Antibody mutations against a bacterial short-chain dehydrogenase/reductase

A tyrosine on a target helix, ringed by residues from both antibody chains, marked the site modelled on this bacterial oxidoreductase of the short-chain dehydrogenase/reductase family. All structures and outcomes here were predicted by a model, and no binding was measured.

Target sequence: MGIRVNAVAPGVIRTPMTELYFSDPDMIDRLRRAYPLGRAGAPEEVAEVIAFLASERARYVTGTVVPVDGGYTAGRRK

Starting antibody Fv: VH: EVQLQQSGAELVKPGASVKLSCTSSGFTSGLDEIQWVKQRPEEGLEWIGRIIDRFDYLKYDPKFQGKATITVDTSSNTAYLQLNSLTSEDTALYYCTRLIIPGGSEKAYWGQGTLVTVSA VL: DIQMTQSPASLSASVGETVTITCRASGNINNYLSWFQQKQGKSPQLLVYSASNLADGVPSRFSGSGSGTQYSLKINSLQPEDFGTYYCQHMSPTGTTFGGGTKLEIK

Computed backbone of the complex, before any changes:
Amino acid sequence: MGIRVNAVAPGVIRTPMTELYFSDPDMIDRLRRAYPLGRAGAPEEVAEVIAFLASERARYVTGTVVPVDGGYTAGRRK
Amino acid sequence: EVQLQQSGAELVKPGASVKLSCTSSGFTSGLDEIQWVKQRPEEGLEWIGRIIDRFDYLKYDPKFQGKATITVDTSSNTAYLQLNSLTSEDTALYYCTRLIIPGGSEKAYWGQGTLVTVSA
Amino acid sequence: DIQMTQSPASLSASVGETVTITCRASGNINNYLSWFQQKQGKSPQLLVYSASNLADGVPSRFSGSGSGTQYSLKINSLQPEDFGTYYCQHMSPTGTTFGGGTKLEIK
């Protein structure tokens, strides 16, 4: 099995700082408009994708950048 | 390594306007903000405002409302600070700073500062 | 509007000493406080965020603590490169406030 190389592109992730910004109703409204899933992602939600890409279950996946971003990138293609 | 490259020193007359620039690497898909900070000679730091361009989120300290305008040009990865109606009180070093929260840890980067001197 | 009162305004200490700098907020800031170091002629650099989290690359002799309205930066075993000015910063969505600064000088 050769070396596989993949990357994850997280969107807005829940942290103390992002929770601070989302305490502002203006920022929450902007989040909901920009992200189809309407929320910040949890760190474990990104970690699950990283674990998958690193595992043998992804042995045919290489050279990708996988967005884990609540639909932000896909929503912008329209 | 993220670097913030600021425009050169400005010598301007009272009443004029000036537009300072701050160029960086491209913005990320997460929370990524630019702030501007003023430091008068031999004095402390004053926050001017912040912009999170991805969200069109822009806030100013009330002291700088009407004095300062912060914008971003994403095609050139450049943030701007425009200062209007300059007085001697505006003579200061102006820093841009970028806050990024990749994967939950906080990273802050500072430009080298741009000196603005207001003199008749 | 939250005001930050930083003390002392200046401090003289010898290499190897331990020093503590404090910031008091006019209201509860819920650990949204950062510490910065500014060496003479240089840009500020982040030391601590969220009251107690050490920024990447910062030596472990630095530590932040506190809660509510009272916060501290402790520097164990001062090194020559630690002399400079230190600022606390409170951050909220609508605004940011710096403390007045603490100039740390070699005795």
């Amino acid at each position: 099995m050769g070396i596989r190389v993949n990357a994850v592109a997280p969107g807005v992730i829940r942290t103390p700082m992002t929770e601070l910004y989302f305490s502002d109703p203006d920022m929450i409204d902007r989040l909901r408009r920009a992200y189809p899933l309407g929320r910040a992602g949890a760190p474990e939600e990104v970690a699950e994708v990283i674990a998958f890409l690193a595992s043998e279950r992804a042995r045919y996946v290489t050279g990708t950048v996988v967005p884990v971003d609540g639909g932000y990138t896909a929503g912008r293609r329209k | 390594e993220v670097q913030l490259q600021q425009s050169g020193a400005e010598l301007v007359k009272p009443g004029a306007s000036v537009k300072l620039s701050c160029t960086s690497s491209g913005f990320t898909s997460g929370l990524d903000e630019i702030q501007w900070v003023k430091q008068r000679p031999e004095e402390g730091l004053e926050w001017i405002g912040r912009i999170i361009d991805r969200f069109d989120y822009l806030k100013y300290d009330p002291k700088f409302q009407g004095k300062a305008t912060i914008t971003v040009d994403t095609s050139s990865n450049t943030a701007y600070l425009q200062l209007n109606s300059l007085t001697s009180e505006d003579t200061a070093l102006y820093y841009c700073t970028r806050l990024i929260i990749p994967g939950g840890s906080e990273k802050a980067y500072w430009g080298q500062g741009t000196l603005v001197t207001v003199s008749a | 509007d939250i005001q930050m009162t930083q003390s002392p305004a200046s401090l003289s200490a010898s290499v190897g000493e331990t020093v503590t700098i404090t910031c008091r907020a006019s209201g509860n800031i819920n650990n949204y406080l950062s510490w910065f170091q500014q060496k003479q002629g240089k840009s500020p650099q982040l030391l601590v965020y969220s009251a107690s989290n050490l920024a990447d690359g910062v030596p472990s002799r630095f530590s932040g603590s506190g809660s509510g309205t009272q916060y501290s930066l402790k520097i164990n075993s001062l090194q020559p490169e630690d002399f400079g000015t230190y600022y606390c910063q409170h951050m909220s969505p609508t605004g940011t406030t710096f403390g007045g600064g603490t100039k740390l000088e070699i005795k």

Numbering runs sequentially along each chain, without an antibody scheme. Antibody residues are marked heavy or light, and all others belong to the target. Each candidate was made from, and compared with, the best design so far.

The first candidate combined heavy F55R and heavy I101L. Heavy F55, in CDR-H2, lay against target V12, M27, R30, L31, A34 and Y35, with a backbone hydrogen bond to R30, while heavy I101 in CDR-H3 touched M17. Computed binding fell sharply, and the model could not place the antibody reliably. Arginine probably suited this largely nonpolar patch poorly, especially beside the positive R30, although the leucine may have contributed.

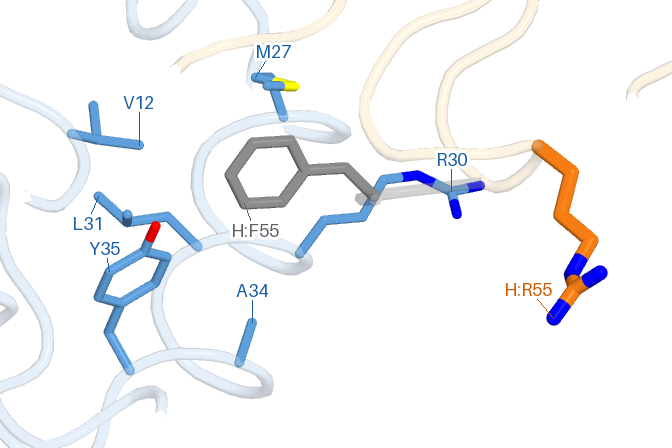
Heavy F55R, laid onto the earlier pose, by target V12, M27, R30 and Y35, with the old side chain gray, the new one orange and target residues blue. Each close-up shows one of several predicted models, with close polar atoms joined by dashes; the text counts only contacts that most of the models share.

Heavy L31I came next, with light P93I. Heavy L31 in CDR-H1 touched target T18 and Y21, and light P93 in CDR-L3 rested on L20, Y21 and D24. The calculation strongly disfavored the pair and gave no dependable pose. Losing proline's rigid ring may have reshaped the loop beside Y21, but this candidate could not separate the mutations.

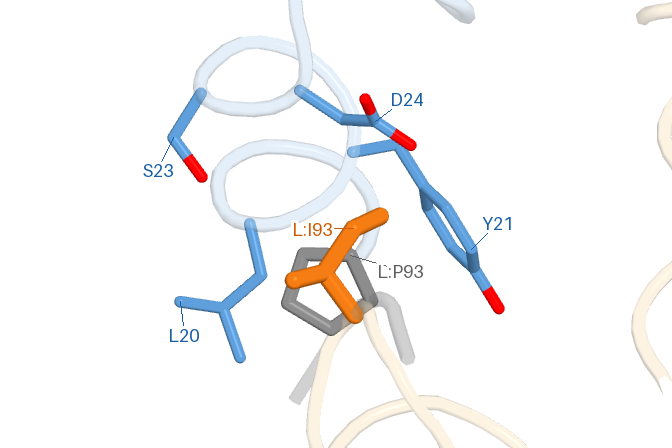
Light P93I beside target L20, Y21, S23 and D24.

Heavy F55L, at the nonpolar patch, was paired with light Y32H in CDR-L1, where the tyrosine touched target P16 and L20 and hydrogen-bonded to the P16 backbone. Computed binding hardly moved. The leucine kept M27, R30, L31 and Y35 but not V12 or A34, and the histidine kept only L20. A smaller hydrophobic residue apparently covered enough of the patch, perhaps helped by new contacts such as light Y49 on M17.

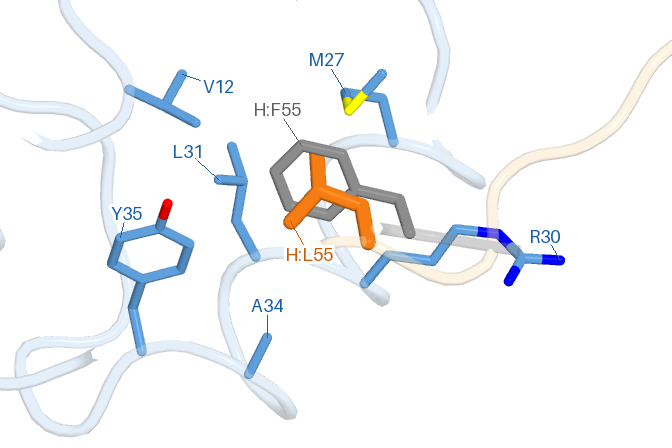
Heavy F55L among target V12, M27, R30, L31, A34 and Y35.

Another candidate replaced two glycines through heavy G30S and heavy G104F. Heavy G30 grazed target P10, G11 and V12, while heavy G104 had no stable contact. The pair was expected to hurt. Neither new residue engaged the target, and heavy S29 and light Y32 lost their hydrogen bonds to the P10 and P16 backbones. Either loop may have needed glycine's flexibility.

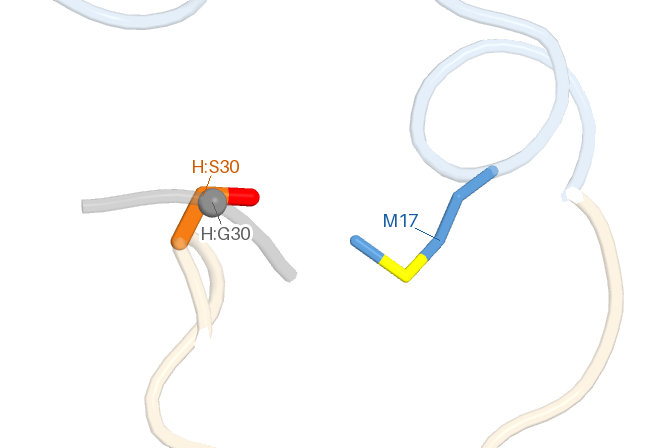
Heavy G30S, with the old binder laid onto the new pose and target M17 drawn.

Heavy D53E in CDR-H2 and light G95S in CDR-L3 changed residues that made no lasting contact with the target. By the model, this candidate was more likely to bind, and both mutations were carried forward. The new residues also stayed clear of the target, so contacts did not explain the gain.

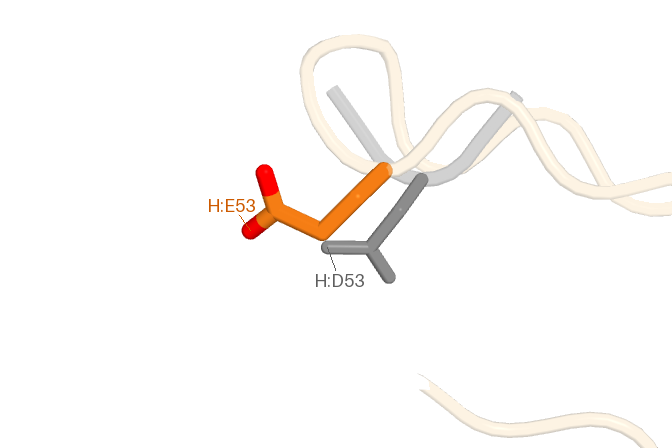
Heavy D53E, with no target residue close enough to be drawn.

Heavy F55D and light S92F altered the ring on the nonpolar patch and a CDR-L3 serine that brushed target L20. Computed binding dropped steeply, with no trustworthy pose. Burying a carboxylate against M27 and L31 would be costly, even with R30 nearby, though the bulk added at light 92 could also have interfered.

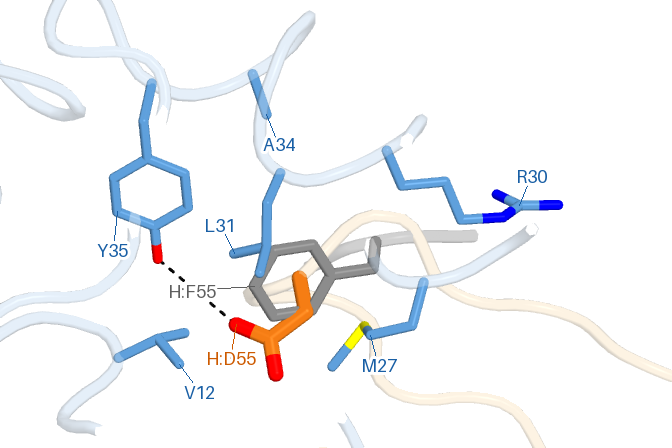
Heavy F55D facing target V12, M27, R30, L31, A34 and Y35.

Heavy L31I was then tried alone, replacing the leucine against target T18 and Y21. The calculation was about neutral. Isoleucine kept Y21 and lost T18; heavy R50 and heavy Y57 left Y21, while heavy K59 gained a salt bridge with D24. This tolerance suggested that light P93I had been the main problem in the earlier pair, although the background now differed.

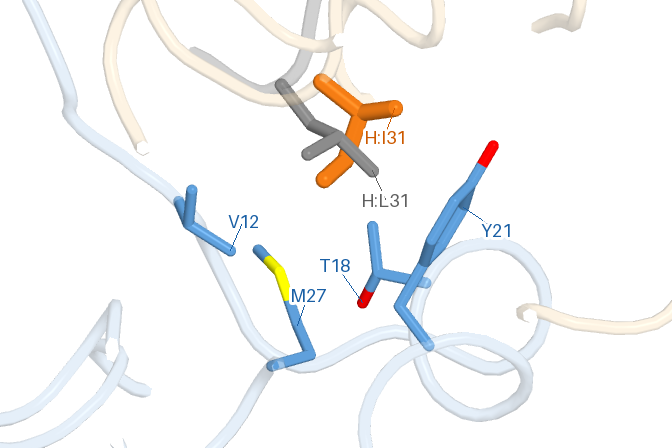
Heavy L31I near target V12, T18, Y21 and M27.

Heavy Y57V replaced a CDR-H2 tyrosine that lay along target Y21, D24, M27 and R30 and hydrogen-bonded to D24. The model made this candidate far less likely to bind and settled on no convincing pose. Valine probably lacked the reach to span these helical residues, and it had no hydroxyl to offer D24.

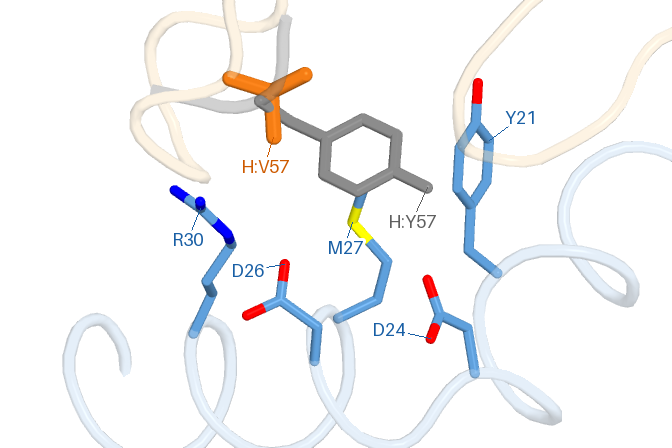
Heavy Y57V near target Y21, D24, D26, M27 and R30.

Heavy R54Q arrived with light S92E. The CDR-H2 arginine rested on target Y72, and the serine only skimmed L20. Computed binding went up, and both mutations were kept. Glutamine stayed on Y72 and added a backbone hydrogen bond to it, while glutamate remained marginal at L20. Heavy E33, heavy I52 and light M91 gained packing on Y21, M27 and L20 respectively, though heavy R50 left Y21 and heavy S29 lost its bond to P10. Closer packing may explain the gain, which could not be assigned to either mutation.

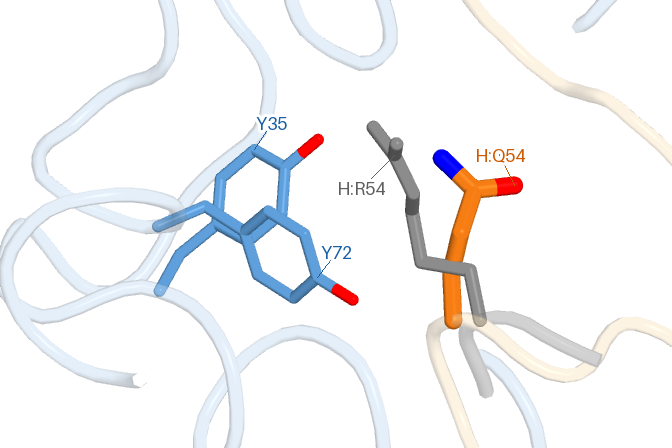
Heavy R54Q beside target Y35 and Y72.

Light S50Y changed a CDR-L2 serine that scarcely reached target M17. The calculation favored it, and it joined the best design so far. The tyrosine packed against both P16 and M17. Aromatic rings sit well on proline and methionine, so it probably covered nonpolar surface that serine had left open.

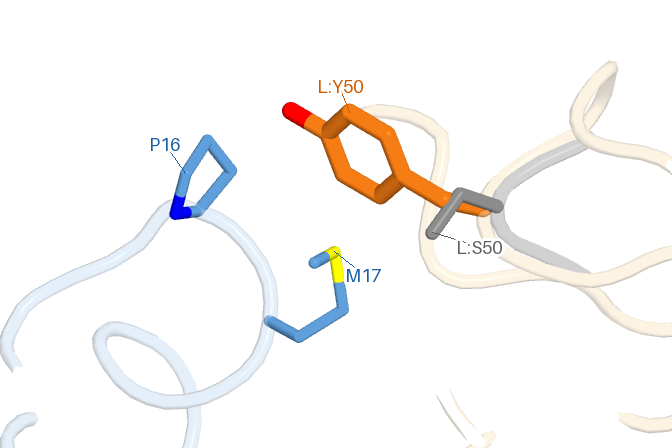
Light S50Y beside target P16 and M17.

Heavy F55W enlarged the ring that sat among target V12, M27, R30, L31, A34 and Y35. It was expected to hurt badly. Tryptophan kept V12, M27 and Y35 and hydrogen-bonded to Y35, but lost R30, L31 and A34. Heavy S29 and heavy G30 also came away from P10. The indole seemed too large to seat where phenylalanine and leucine had fitted.

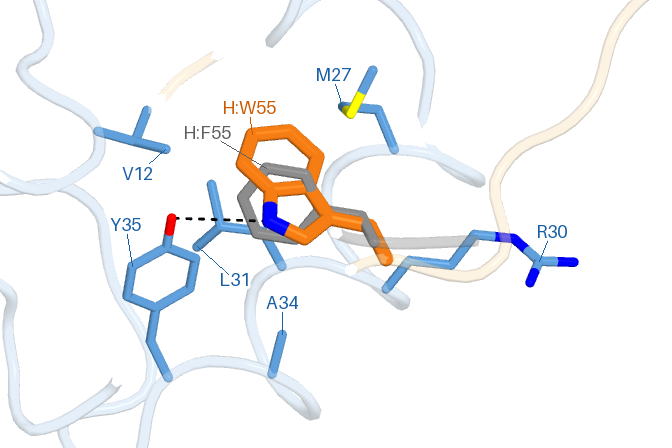
Heavy F55W among target V12, M27, R30, L31, A34 and Y35.

Heavy G30M was combined with light Y50N. The glycine now formed a backbone-to-backbone hydrogen bond with target P10, and the tyrosine covered P16 and M17. Computed binding went down. Methionine touched P10 without that bond, heavy S29 lost A9 and P10, and asparagine only grazed M17. Either mutation could have been responsible, as each gave up an existing interaction.

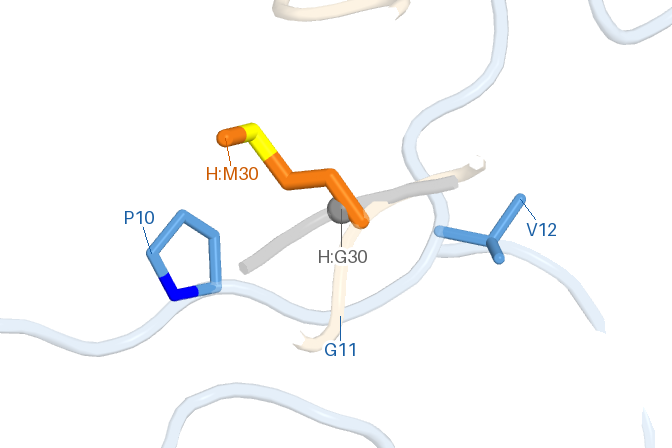
Heavy G30M next to target P10, G11 and V12.

Heavy K59H removed the CDR-H2 lysine that formed a salt bridge with target D26. The candidate was about as likely to bind, by the model, and was not kept. Histidine made no persistent contact, while heavy F27 picked up A9 and heavy L31 regained T18. The salt bridge may have been worth little, as is common for charge pairs exposed to water.

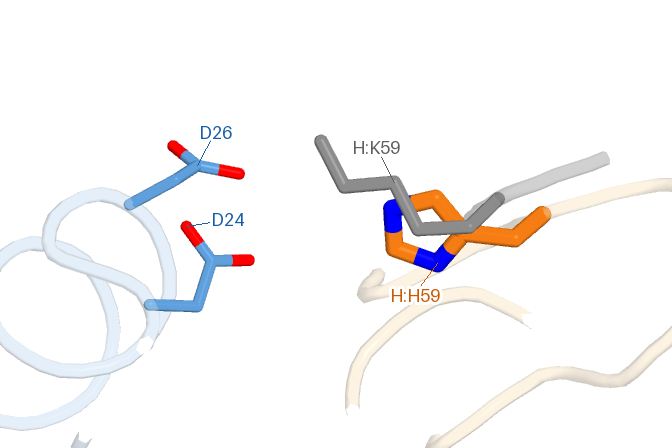
Heavy K59H near target D24 and D26.

Heavy Y57V was tried again on the updated design, where the tyrosine touched target D24, D26, M27 and R30 and still hydrogen-bonded to D24. The calculation disfavored it heavily. This time a pose emerged, with valine reaching only M27, which supported the idea that the ring, its hydroxyl or both were needed.

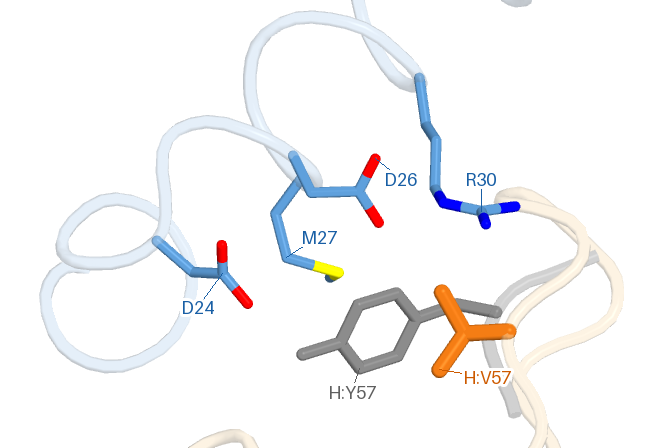
Heavy Y57V near target D24, D26, M27 and R30.

Heavy L31F swapped out the leucine, which now lay against target V12 and Y21. Computed binding stayed roughly level, and the leucine was retained. Phenylalanine touched T18 and Y21, and heavy R50 returned to Y21, but heavy S29 lost A9 and P10. Gains and losses apparently cancelled at a position that accepted several hydrophobic shapes.

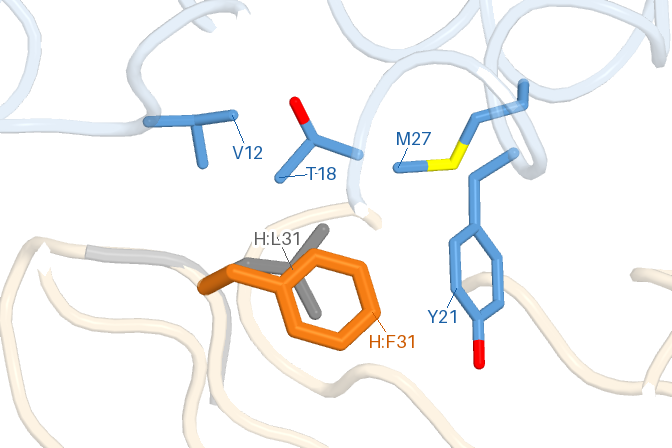
Heavy L31F near target V12, T18, Y21 and M27.

Heavy L31G and heavy L99A trimmed the leucine on target V12 and Y21 and a CDR-H3 leucine at the fringe of Y21. By the model, the result was less likely to bind. Neither replacement held a contact, and heavy S29 and heavy G30 lost their hold on P10. Stripping nonpolar cover from Y21 was a plausible cause, though each mutation's share was unknown.

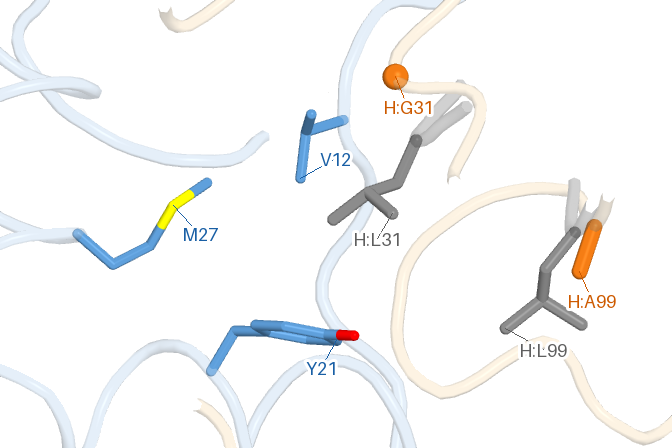
Heavy L31G and heavy L99A near target V12, Y21 and M27.

The best design overall was the one completed by light S50Y, which also carried heavy D53E, heavy R54Q, light S92E and light G95S. The model rated it far more likely to bind than the start, with moderate confidence in its interface.

Final sequence: VH: EVQLQQSGAELVKPGASVKLSCTSSGFTSGLDEIQWVKQRPEEGLEWIGRIIEQFDYLKYDPKFQGKATITVDTSSNTAYLQLNSLTSEDTALYYCTRLIIPGGSEKAYWGQGTLVTVSA VL: DIQMTQSPASLSASVGETVTITCRASGNINNYLSWFQQKQGKSPQLLVYYASNLADGVPSRFSGSGSGTQYSLKINSLQPEDFGTYYCQHMEPTSTTFGGGTKLEIK

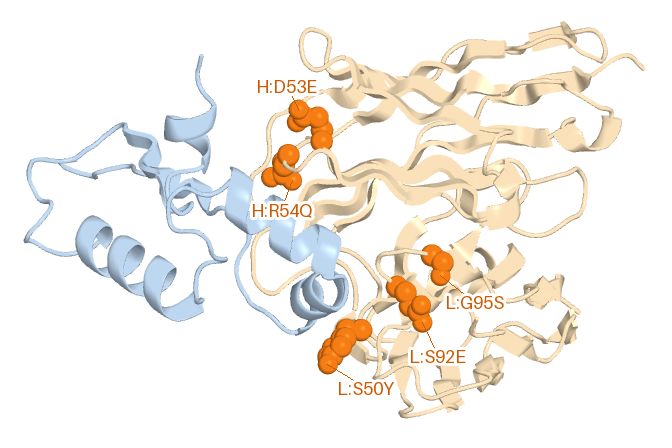
The final complex, with the target pale blue, the binder pale orange and side chains that differ from the start as orange spheres.

For this target, the predictions favored an interface built around CDR-H2. Heavy 55 suited a medium-sized hydrophobic residue, phenylalanine or possibly leucine, on the patch around M27, L31 and Y35, and heavy 57 suited tyrosine reaching D24 and R30. Target Y21 was best left enclosed by a hydrophobic residue at heavy 31, together with heavy E33, heavy I52, heavy I101 and light P93. Tyrosine at light 50, covering P16 and M17, was the only gain traced to a single mutation, while the salt bridge from heavy 59 to D26 appeared dispensable.

The calculations argued most clearly against tryptophan at heavy 55 and valine at heavy 57. On the weaker evidence of paired mutations, they also favored avoiding charge at heavy 55, keeping proline at light 93, and leaving glycine at heavy 30, where the backbone met target P10.